Engineer: The target is a PTS EIIB type-3 domain-containing protein from Erysipelotrichales.

Target sequence: MLVYICCATGNTSSMFCKQIQKASSREQIYVEEIHELGTHLEDALRENDLVLAYGSAEIIDEKFIRRYHFEYHMQAIWLAPQMRYLKDSMKKKLNCFDIPIYIIDMKTFGKMNGKQALQDILDAMI

Starting nanobody, numbered sequentially: QVQLVESGGGPVEAGGSLRLSCAASGRLSSFFLMAWFRQAPGKEREFLSVLLWLNGKTSIADSVKGRFTMSRDPAKITVYLQMNGLKPEDTAVYYCAAKKVFIRGSVRGLSNYYDWGQGTQVTVSS

Predicted structure:
């Protein structure tokens, strides 16, 4: 399963993904920058339960998704709360895909609460 | 792999109630989904409800919302389906199913559930 966690530059979302990775002791959670992930996506998905890609919210569009075949694997996009203003434009840009877009809870993101973040990601899937 | 055993089915009069149980063998990971499906004679298997084992959060099909509720007992490693206001059209075999939450795809679709019980018959008389 592939989930994209994004912020303005990717720096804060990288740190946040590492906190999510630490929250799981039994599941293999892999964390990588989304451009780097695109070069070995199939192997990463085969070897891990959850793959967390991080990066900038502004890089993602239809061309980018299709270049790496993310449309076949990406389960969801989670925006940093500071990037909430991009949700509607991102939804429009990606309307040809069936990829839901969520906002990370402000308290969860501000506290870097990886355990709560993992729970929120899983709750959204049901 | 999880072994599942349903119980609590049987005949019931219209307007009545039943509680189905599904006991799982062994210890469930927090990252399992448990679901109820049913199959009426001559019809396709239909999603009813899903529960995330992590926190007991549930989602329920609109067709049964307000009449059916799903719950769990962590100590017994068991999920329940409380069915109220039963109608003749609720006559079906009721199935319990399980999957890891990280399996890509809709939680309402049949194809991603690996572990199934053998089912329990519910017959609602008019």
């Amino acid at each position: 399963m592939l989930v994209y966690i994004c912020c303005a530059t990717g720096n804060t979302s990288s740190m946040f993904c590492k906190q999510i990775q630490k929250a799981s002791s039994r599941e293999q959670i892999y964390v990588e920058e989304i451009h780097e992930l695109g070069t070995h996506l199939e192997d990463a998905l085969r070897e891990n339960d959850l793959v967390l890609a991080y990066g900038s919210a502004e890089i993602i569009d239809e061309k980018f998704i299709r270049r790496y075949h993310f449309e076949y694997h990406m389960q969801a996009i989670w925006l940093a709360p500071q990037m909430r203003y991009l949700k509607d434009s991102m939804k429009k840009k990606l309307n040809c895909f069936d990829i839901p877009i969520y906002i990370i809870d402000m308290k969860t993101f501000g506290k870097m609460n990886g355990k709560q973040a993992l729970q929120d990601i899983l709750d959204a899937m049901i | 792999q999880v072994q599942l055993v349903e119980s609590g089915g049987g005949p019931v009069e219209a307007g009545g109630s039943l509680r189905l149980s599904c006991a799982a063998s062994g210890r469930l990971s927090s990252f399992f989904l448990m679901a109820w499906f049913r199959q009426a004679p001559g019809k396709e298997r239909e999603f009813l409800s899903v529960l995330l084992w992590l926190n007991g959060k549930t989602s329920i099909a609109d067709s049964v919302k307000g009449r059916f509720t799903m719950s769990r007992d962590p100590a017994k490693i068991t999920v329940y389906l409380q069915m109220n206001g039963l109608k003749p059209e609720d006559t079906a075999v009721y199935y319990c199913a399980a999957k890891k939450v990280f399996i890509r795809g809709s939680v309402r679709g049949l194809s991603n559930y690996y572990d199934w019980g053998q089912g329990t018959q519910v017959t609602v008389s008019s």

Analyst: Every structure and effect on binding here is a model's prediction, presumably a reasonable guess, but never a measurement.

Engineer: The first step is W53Q in the binder's CDR2, where the tryptophan makes no lasting contact with the target. What happens?

Analyst: It scores below the starting design, which remains the working design. The model cannot place the binder with confidence, and the contacts don't explain why.

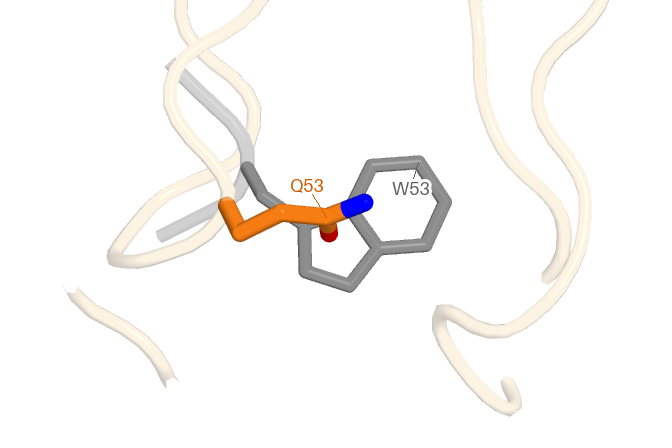
W53Q is shown with no target residue near enough to draw; close-ups use gray for the old side chain, orange for the new and blue for the target. The close-ups each come from a single predicted structure, whose polar contacts are dashed; the description keeps to bonds found in a majority of the models.

Engineer: What about V50I? This CDR2 valine only grazes the target's I126.

Analyst: The predicted effect is strongly negative, and no reliable pose emerges. Isoleucine adds just one carbon, so space here may be tight.

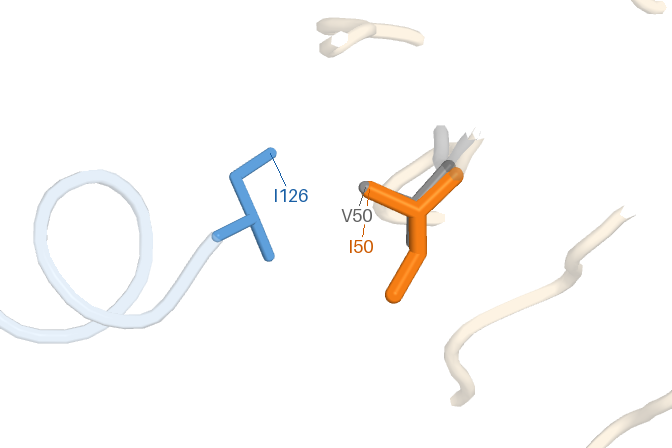
V50I is shown beside the target's I126.

Engineer: Next is L52M+L54F, also in CDR2. L52 rests on the target's L122 and D123, and L54 on its Q119.

Analyst: That variant is expected to be a much weaker binder, with an uncertain placement. A flexible methionine or a bulky ring might fit this target helix poorly, but I can't separate the edits.

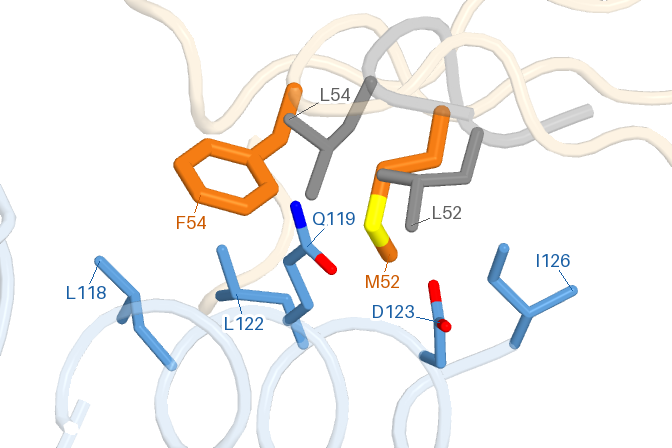
L52M+L54F is shown with the target's L118, Q119, L122, D123 and I126.

Engineer: In CDR3, F102 lies against the target's M1, E27, D49, L50 and L122. How does F102V fare?

Analyst: The modelled interaction gets weaker. Valine keeps only M1 and D49. Elsewhere, the binder's L52, L54 and R104 gain contacts, while its S29 loses a hydrogen bond and its V101 leaves the target's L122. Valine is probably too short to cover the nonpolar surface that the ring reaches.

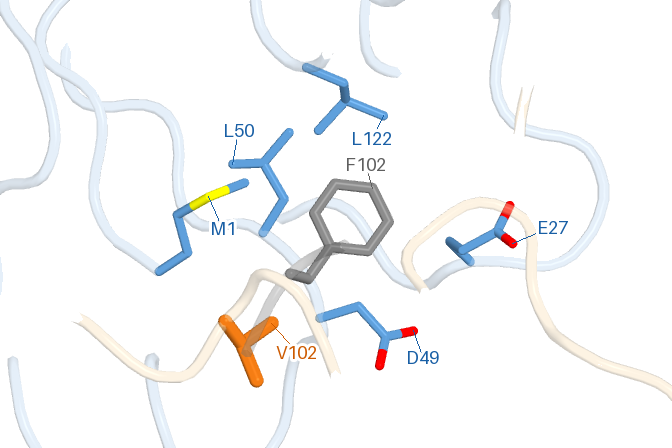
F102V is shown with the target's M1, E27, D49, L50 and L122.

Engineer: And S59E? The CDR2 serine hydrogen-bonds to the backbone of the target's I126.

Analyst: It is far less likely to bind, by the model, which finds no dependable pose. I126 ends the target chain, so a longer, negatively charged side chain could crowd it or be repelled by its terminal carboxylate.

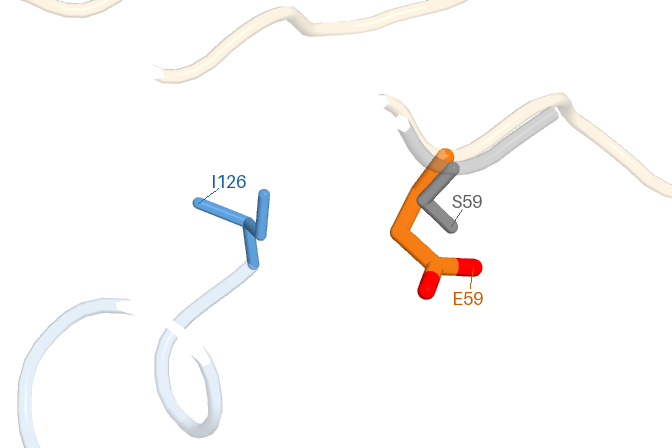
S59E is shown next to the target's I126.

Engineer: Take L54Y+V101I. The binder's L54 touches the target's Q119, and V101 in CDR3 touches its L122.

Analyst: The pair scores below the working design, and its pose is uncertain. Both variants with an aromatic ring at binder position 54 do worse, which hints at too much bulk, though each carries a second edit.

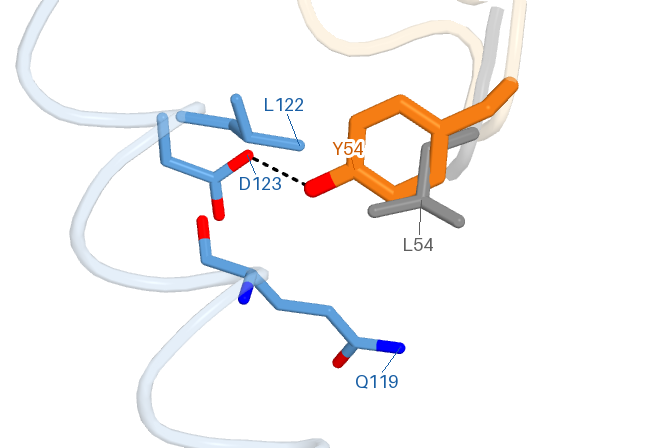
L54Y is shown with the target's Q119, L122 and D123.

Engineer: What does S59I do to the serine that bonds with the target's I126 backbone?

Analyst: The modelled interaction gets much weaker, with no trustworthy placement. Isoleucine is uncharged, so charge cannot explain both results here. Both replacements are larger and lack the hydroxyl, suggesting that this spot needs a small hydrogen-bonding side chain.

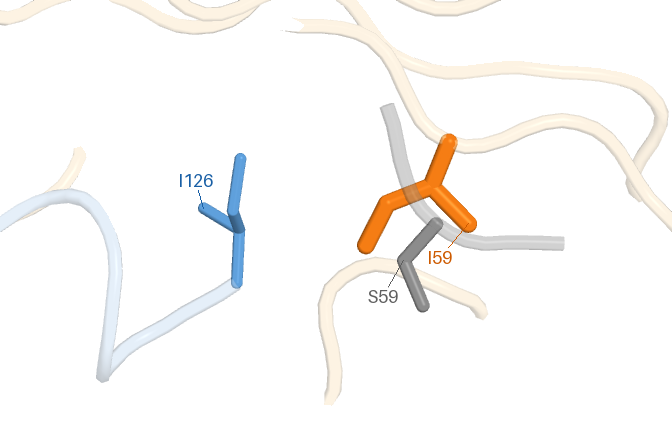
S59I is shown next to the target's I126.

Engineer: Now F31Y+L52P. F31 in CDR1 sits against the target's E27, L118 and L122, and the binder's L52 against its L122 and D123.

Analyst: The predicted effect is heavily negative, and the model settles on no pose. Tyrosine could push a hydroxyl toward the target's leucines, and proline could distort the CDR2 backbone. Either or both may be responsible.

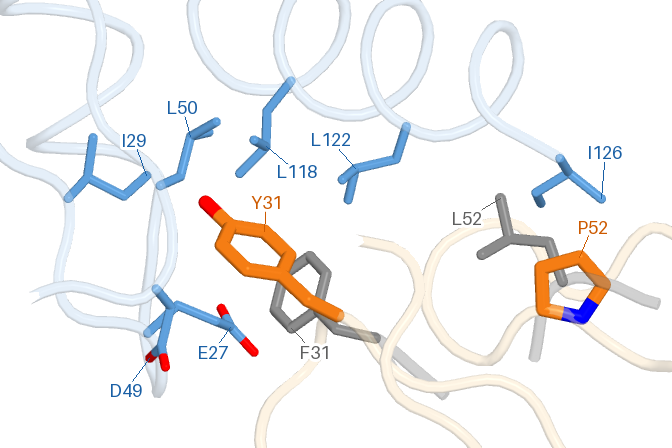
F31Y+L52P is shown with the target's E27, I29, D49, L50, L118, L122 and I126.

Engineer: I103 in CDR3 has no consistent contact with the target. What comes of I103Y?

Analyst: It is less likely to bind, by the model, and its placement is unreliable. The contacts offer no explanation, so the starting design is still the working design.

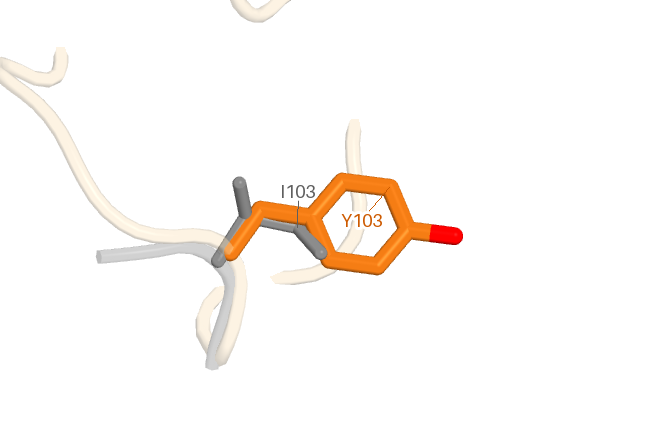
I103Y is shown with no target residue close enough to draw.

Engineer: N112, further along CDR3, also has no consistent contact. What about N112G?

Analyst: This one scores above the working design and replaces it. Glycine makes no steady contact either, but the binder's V107 now meets the target's M125 and I126, and its S59 also packs against I126. The binder's S29 loses its hydrogen bond to the target's E27, and its L33 eases away from I126. Glycine's backbone freedom may let CDR3 settle against the end of the target chain.

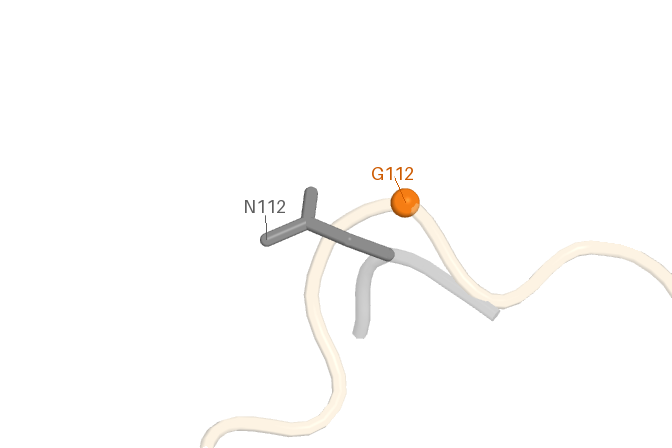
N112G is shown with no target residue in drawing range.

Engineer: On that background comes L52Y+R104H. The binder's L52 touches the target's L122, while R104 in CDR3 lies against its Y72 and H73 and hydrogen-bonds to their backbone.

Analyst: I get a variant expected to be a far weaker binder, without a credible pose. Histidine lacks arginine's reach, and tyrosine may be too large beside the target's L122. Their separate effects are unknown.

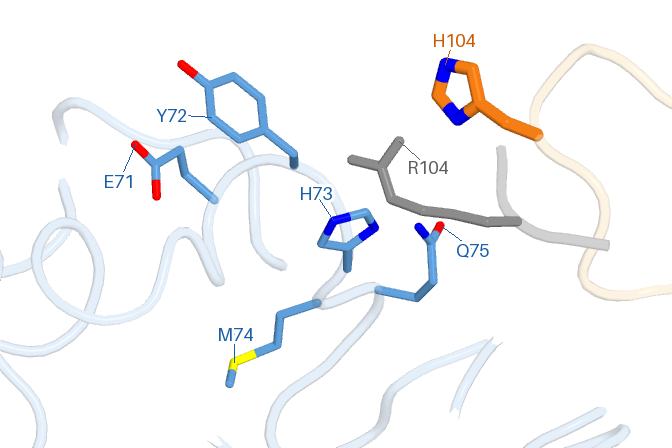
R104H is shown with the target's E71, Y72, H73, M74 and Q75.

Engineer: How about L33I+N55R? L33 in CDR1 just brushes the target's I126. N55 in CDR2 rests on its Q119 and hydrogen-bonds to Q119 and D123.

Analyst: The pair scores far below the working design. I33 still only brushes I126. R55 keeps the Q119 contacts and forms salt bridges with the target's D120 and D123. The binder's L52 gains packing, but its V50 and S59 lose theirs on the target's I126, as R104 does on Y72. Exposed salt bridges may not repay that disturbance, though the fault could lie with either edit.

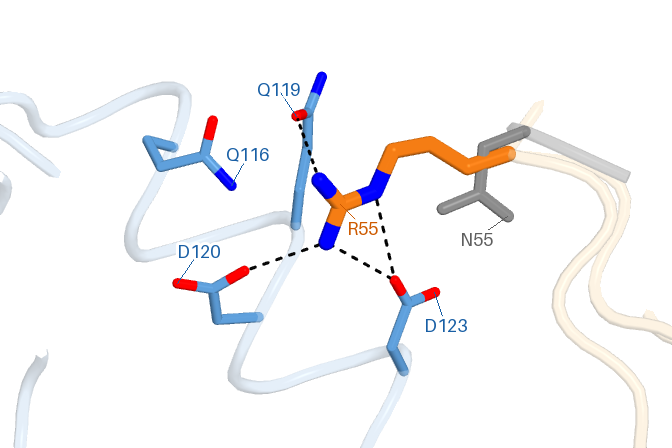
N55R is shown with the target's Q116, Q119, D120 and D123.

Engineer: Next, F31I replaces the binder ring that touches the target's E27, L118 and L122.

Analyst: The modelled interaction gets much weaker. The pose shifts, and I31 holds no steady contact. The binder's F32 and L54 find new partners, while its V101 loses the target's L122 and M125, and its F102 loses M1. The broad ring probably helps anchor the whole orientation.

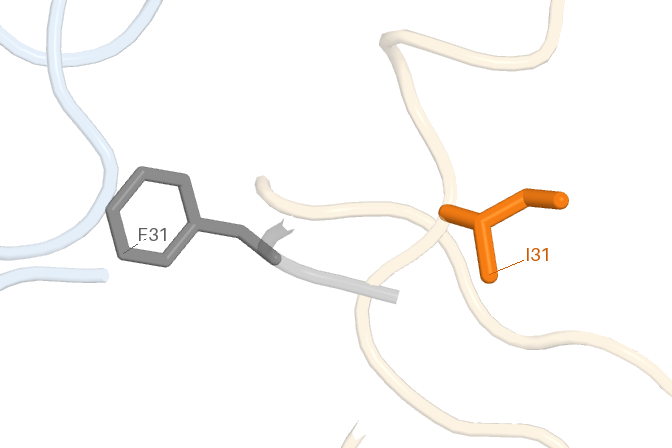
F31I is shown with the old binder laid onto the new pose and no target residue near enough to draw.

Engineer: And N55T? The binder's asparagine packs against the target's Q119 and hydrogen-bonds to Q119 and D123.

Analyst: The predicted effect is positive, so T55 joins G112 in the working design. Threonine packs against both residues and keeps the bond to D123, and the binder's L52 also meets D123. Some packing by the binder's S59, R104 and V107 is lost. A compact side chain offering both a hydroxyl and a methyl group seems to suit this polar stretch of helix.

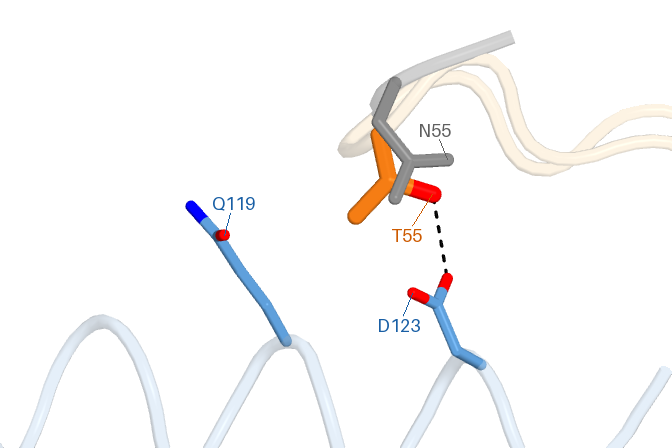
N55T is shown with the target's Q119 and D123.

Engineer: What does F102K do? The binder's ring still spans the target's M1, E27, D49, L50 and L122.

Analyst: It is much less likely to bind, by the model. Despite the acidic residues nearby, lysine finds no stable partner. The binder's F31 picks up the target's D49 and L50, its R104 switches backbone partners, and its S59 and V101 lose their holds on I126 and L122. Together with the valine result, this suggests that the site needs a large nonpolar surface.

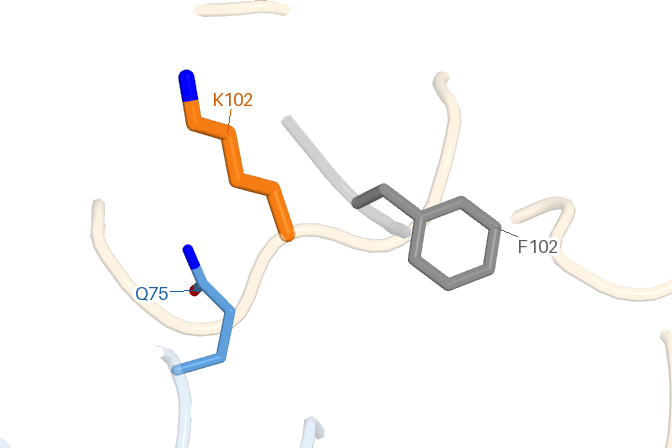
F102K is shown with the target's Q75, the old binder laid onto the new pose.

Engineer: Consider F31P. The binder's F31 now touches the target's S24, E27, L118 and L122.

Analyst: The result scores far below the working design. Proline retains only E27 and L122, and the binder's R104 loses its bond to the target's Y72 backbone. Like isoleucine, proline probably cannot fill the ring's space, and it may also constrain CDR1.

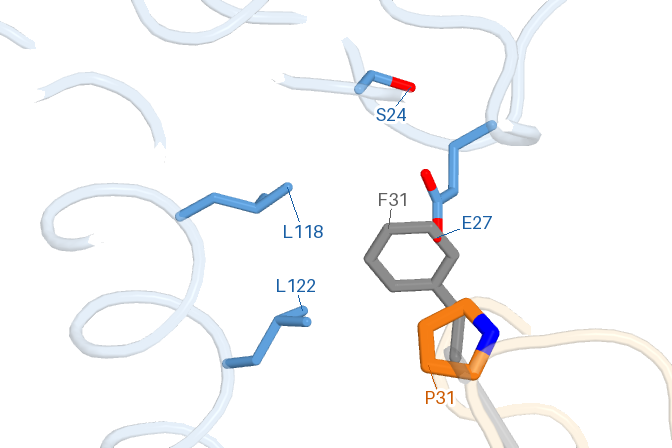
F31P is shown with the target's S24, E27, L118 and L122.

Engineer: What about W53Q+V101I? The binder's W53 has no lasting target contact, and its V101 rests on the target's L122.

Analyst: The pair is expected to be a stronger binder and becomes the working design. Q53 makes no steady contact, I101 stays on L122, and the binder's L52 loses the target's D123. Isoleucine may fill the space beside L122 better, but neither edit is tested alone on this background. Both appear earlier in variants that score lower, so context seems to matter.

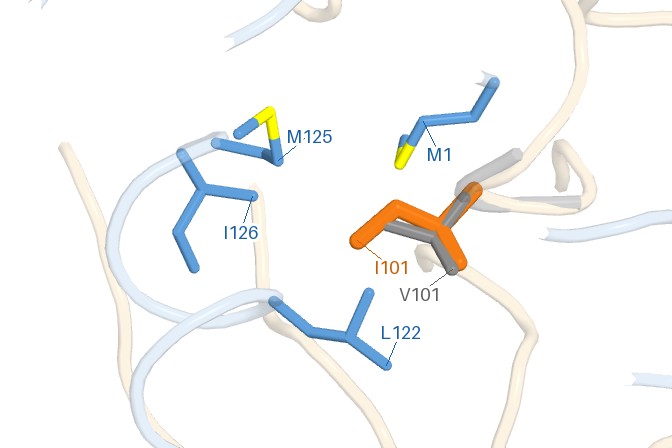
V101I is shown with the target's M1, L122, M125 and I126.

Engineer: Which design comes out best overall?

Analyst: The one carrying W53Q+N55T+V101I+N112G. It scores far above the start, and its interface is predicted with confidence.

Final sequence: QVQLVESGGGPVEAGGSLRLSCAASGRLSSFFLMAWFRQAPGKEREFLSVLLQLTGKTSIADSVKGRFTMSRDPAKITVYLQMNGLKPEDTAVYYCAAKKIFIRGSVRGLSGYYDWGQGTQVTVSS

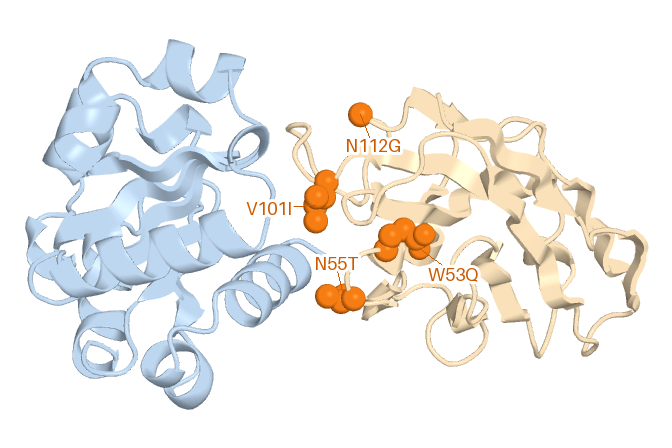
The final complex is shown with the target in pale blue, the binder in pale orange and the side chains that differ from the start as orange spheres.

Engineer: So what does this target want from a binder?

Analyst: The predictions favor nonpolar cover around the target's L122, supplied by the binder's F31, L52, I101 and F102. Phenylalanine is preferred at 31, where it also reaches the target's L118, and at 102, where it reaches M1, D49 and L50. Medium aliphatic side chains suit 52 and 101.

Around that core, they favor the binder's L54 against the target's Q119 and a compact T55 bonding to its D123. The target's I126 takes a backbone hydrogen bond from the binder's small S59 and packing from K57 and V107. The binder's K100 forms a salt bridge with the target's D49, and glycine at binder position 112 seems to help indirectly.

The predictions argue against smaller side chains at binder positions 31 and 102, lysine at 102, and extra bulk at 50 or 59. Rings at 52 or 54 and arginine at 55 also look unfavorable, though that evidence comes only from paired edits.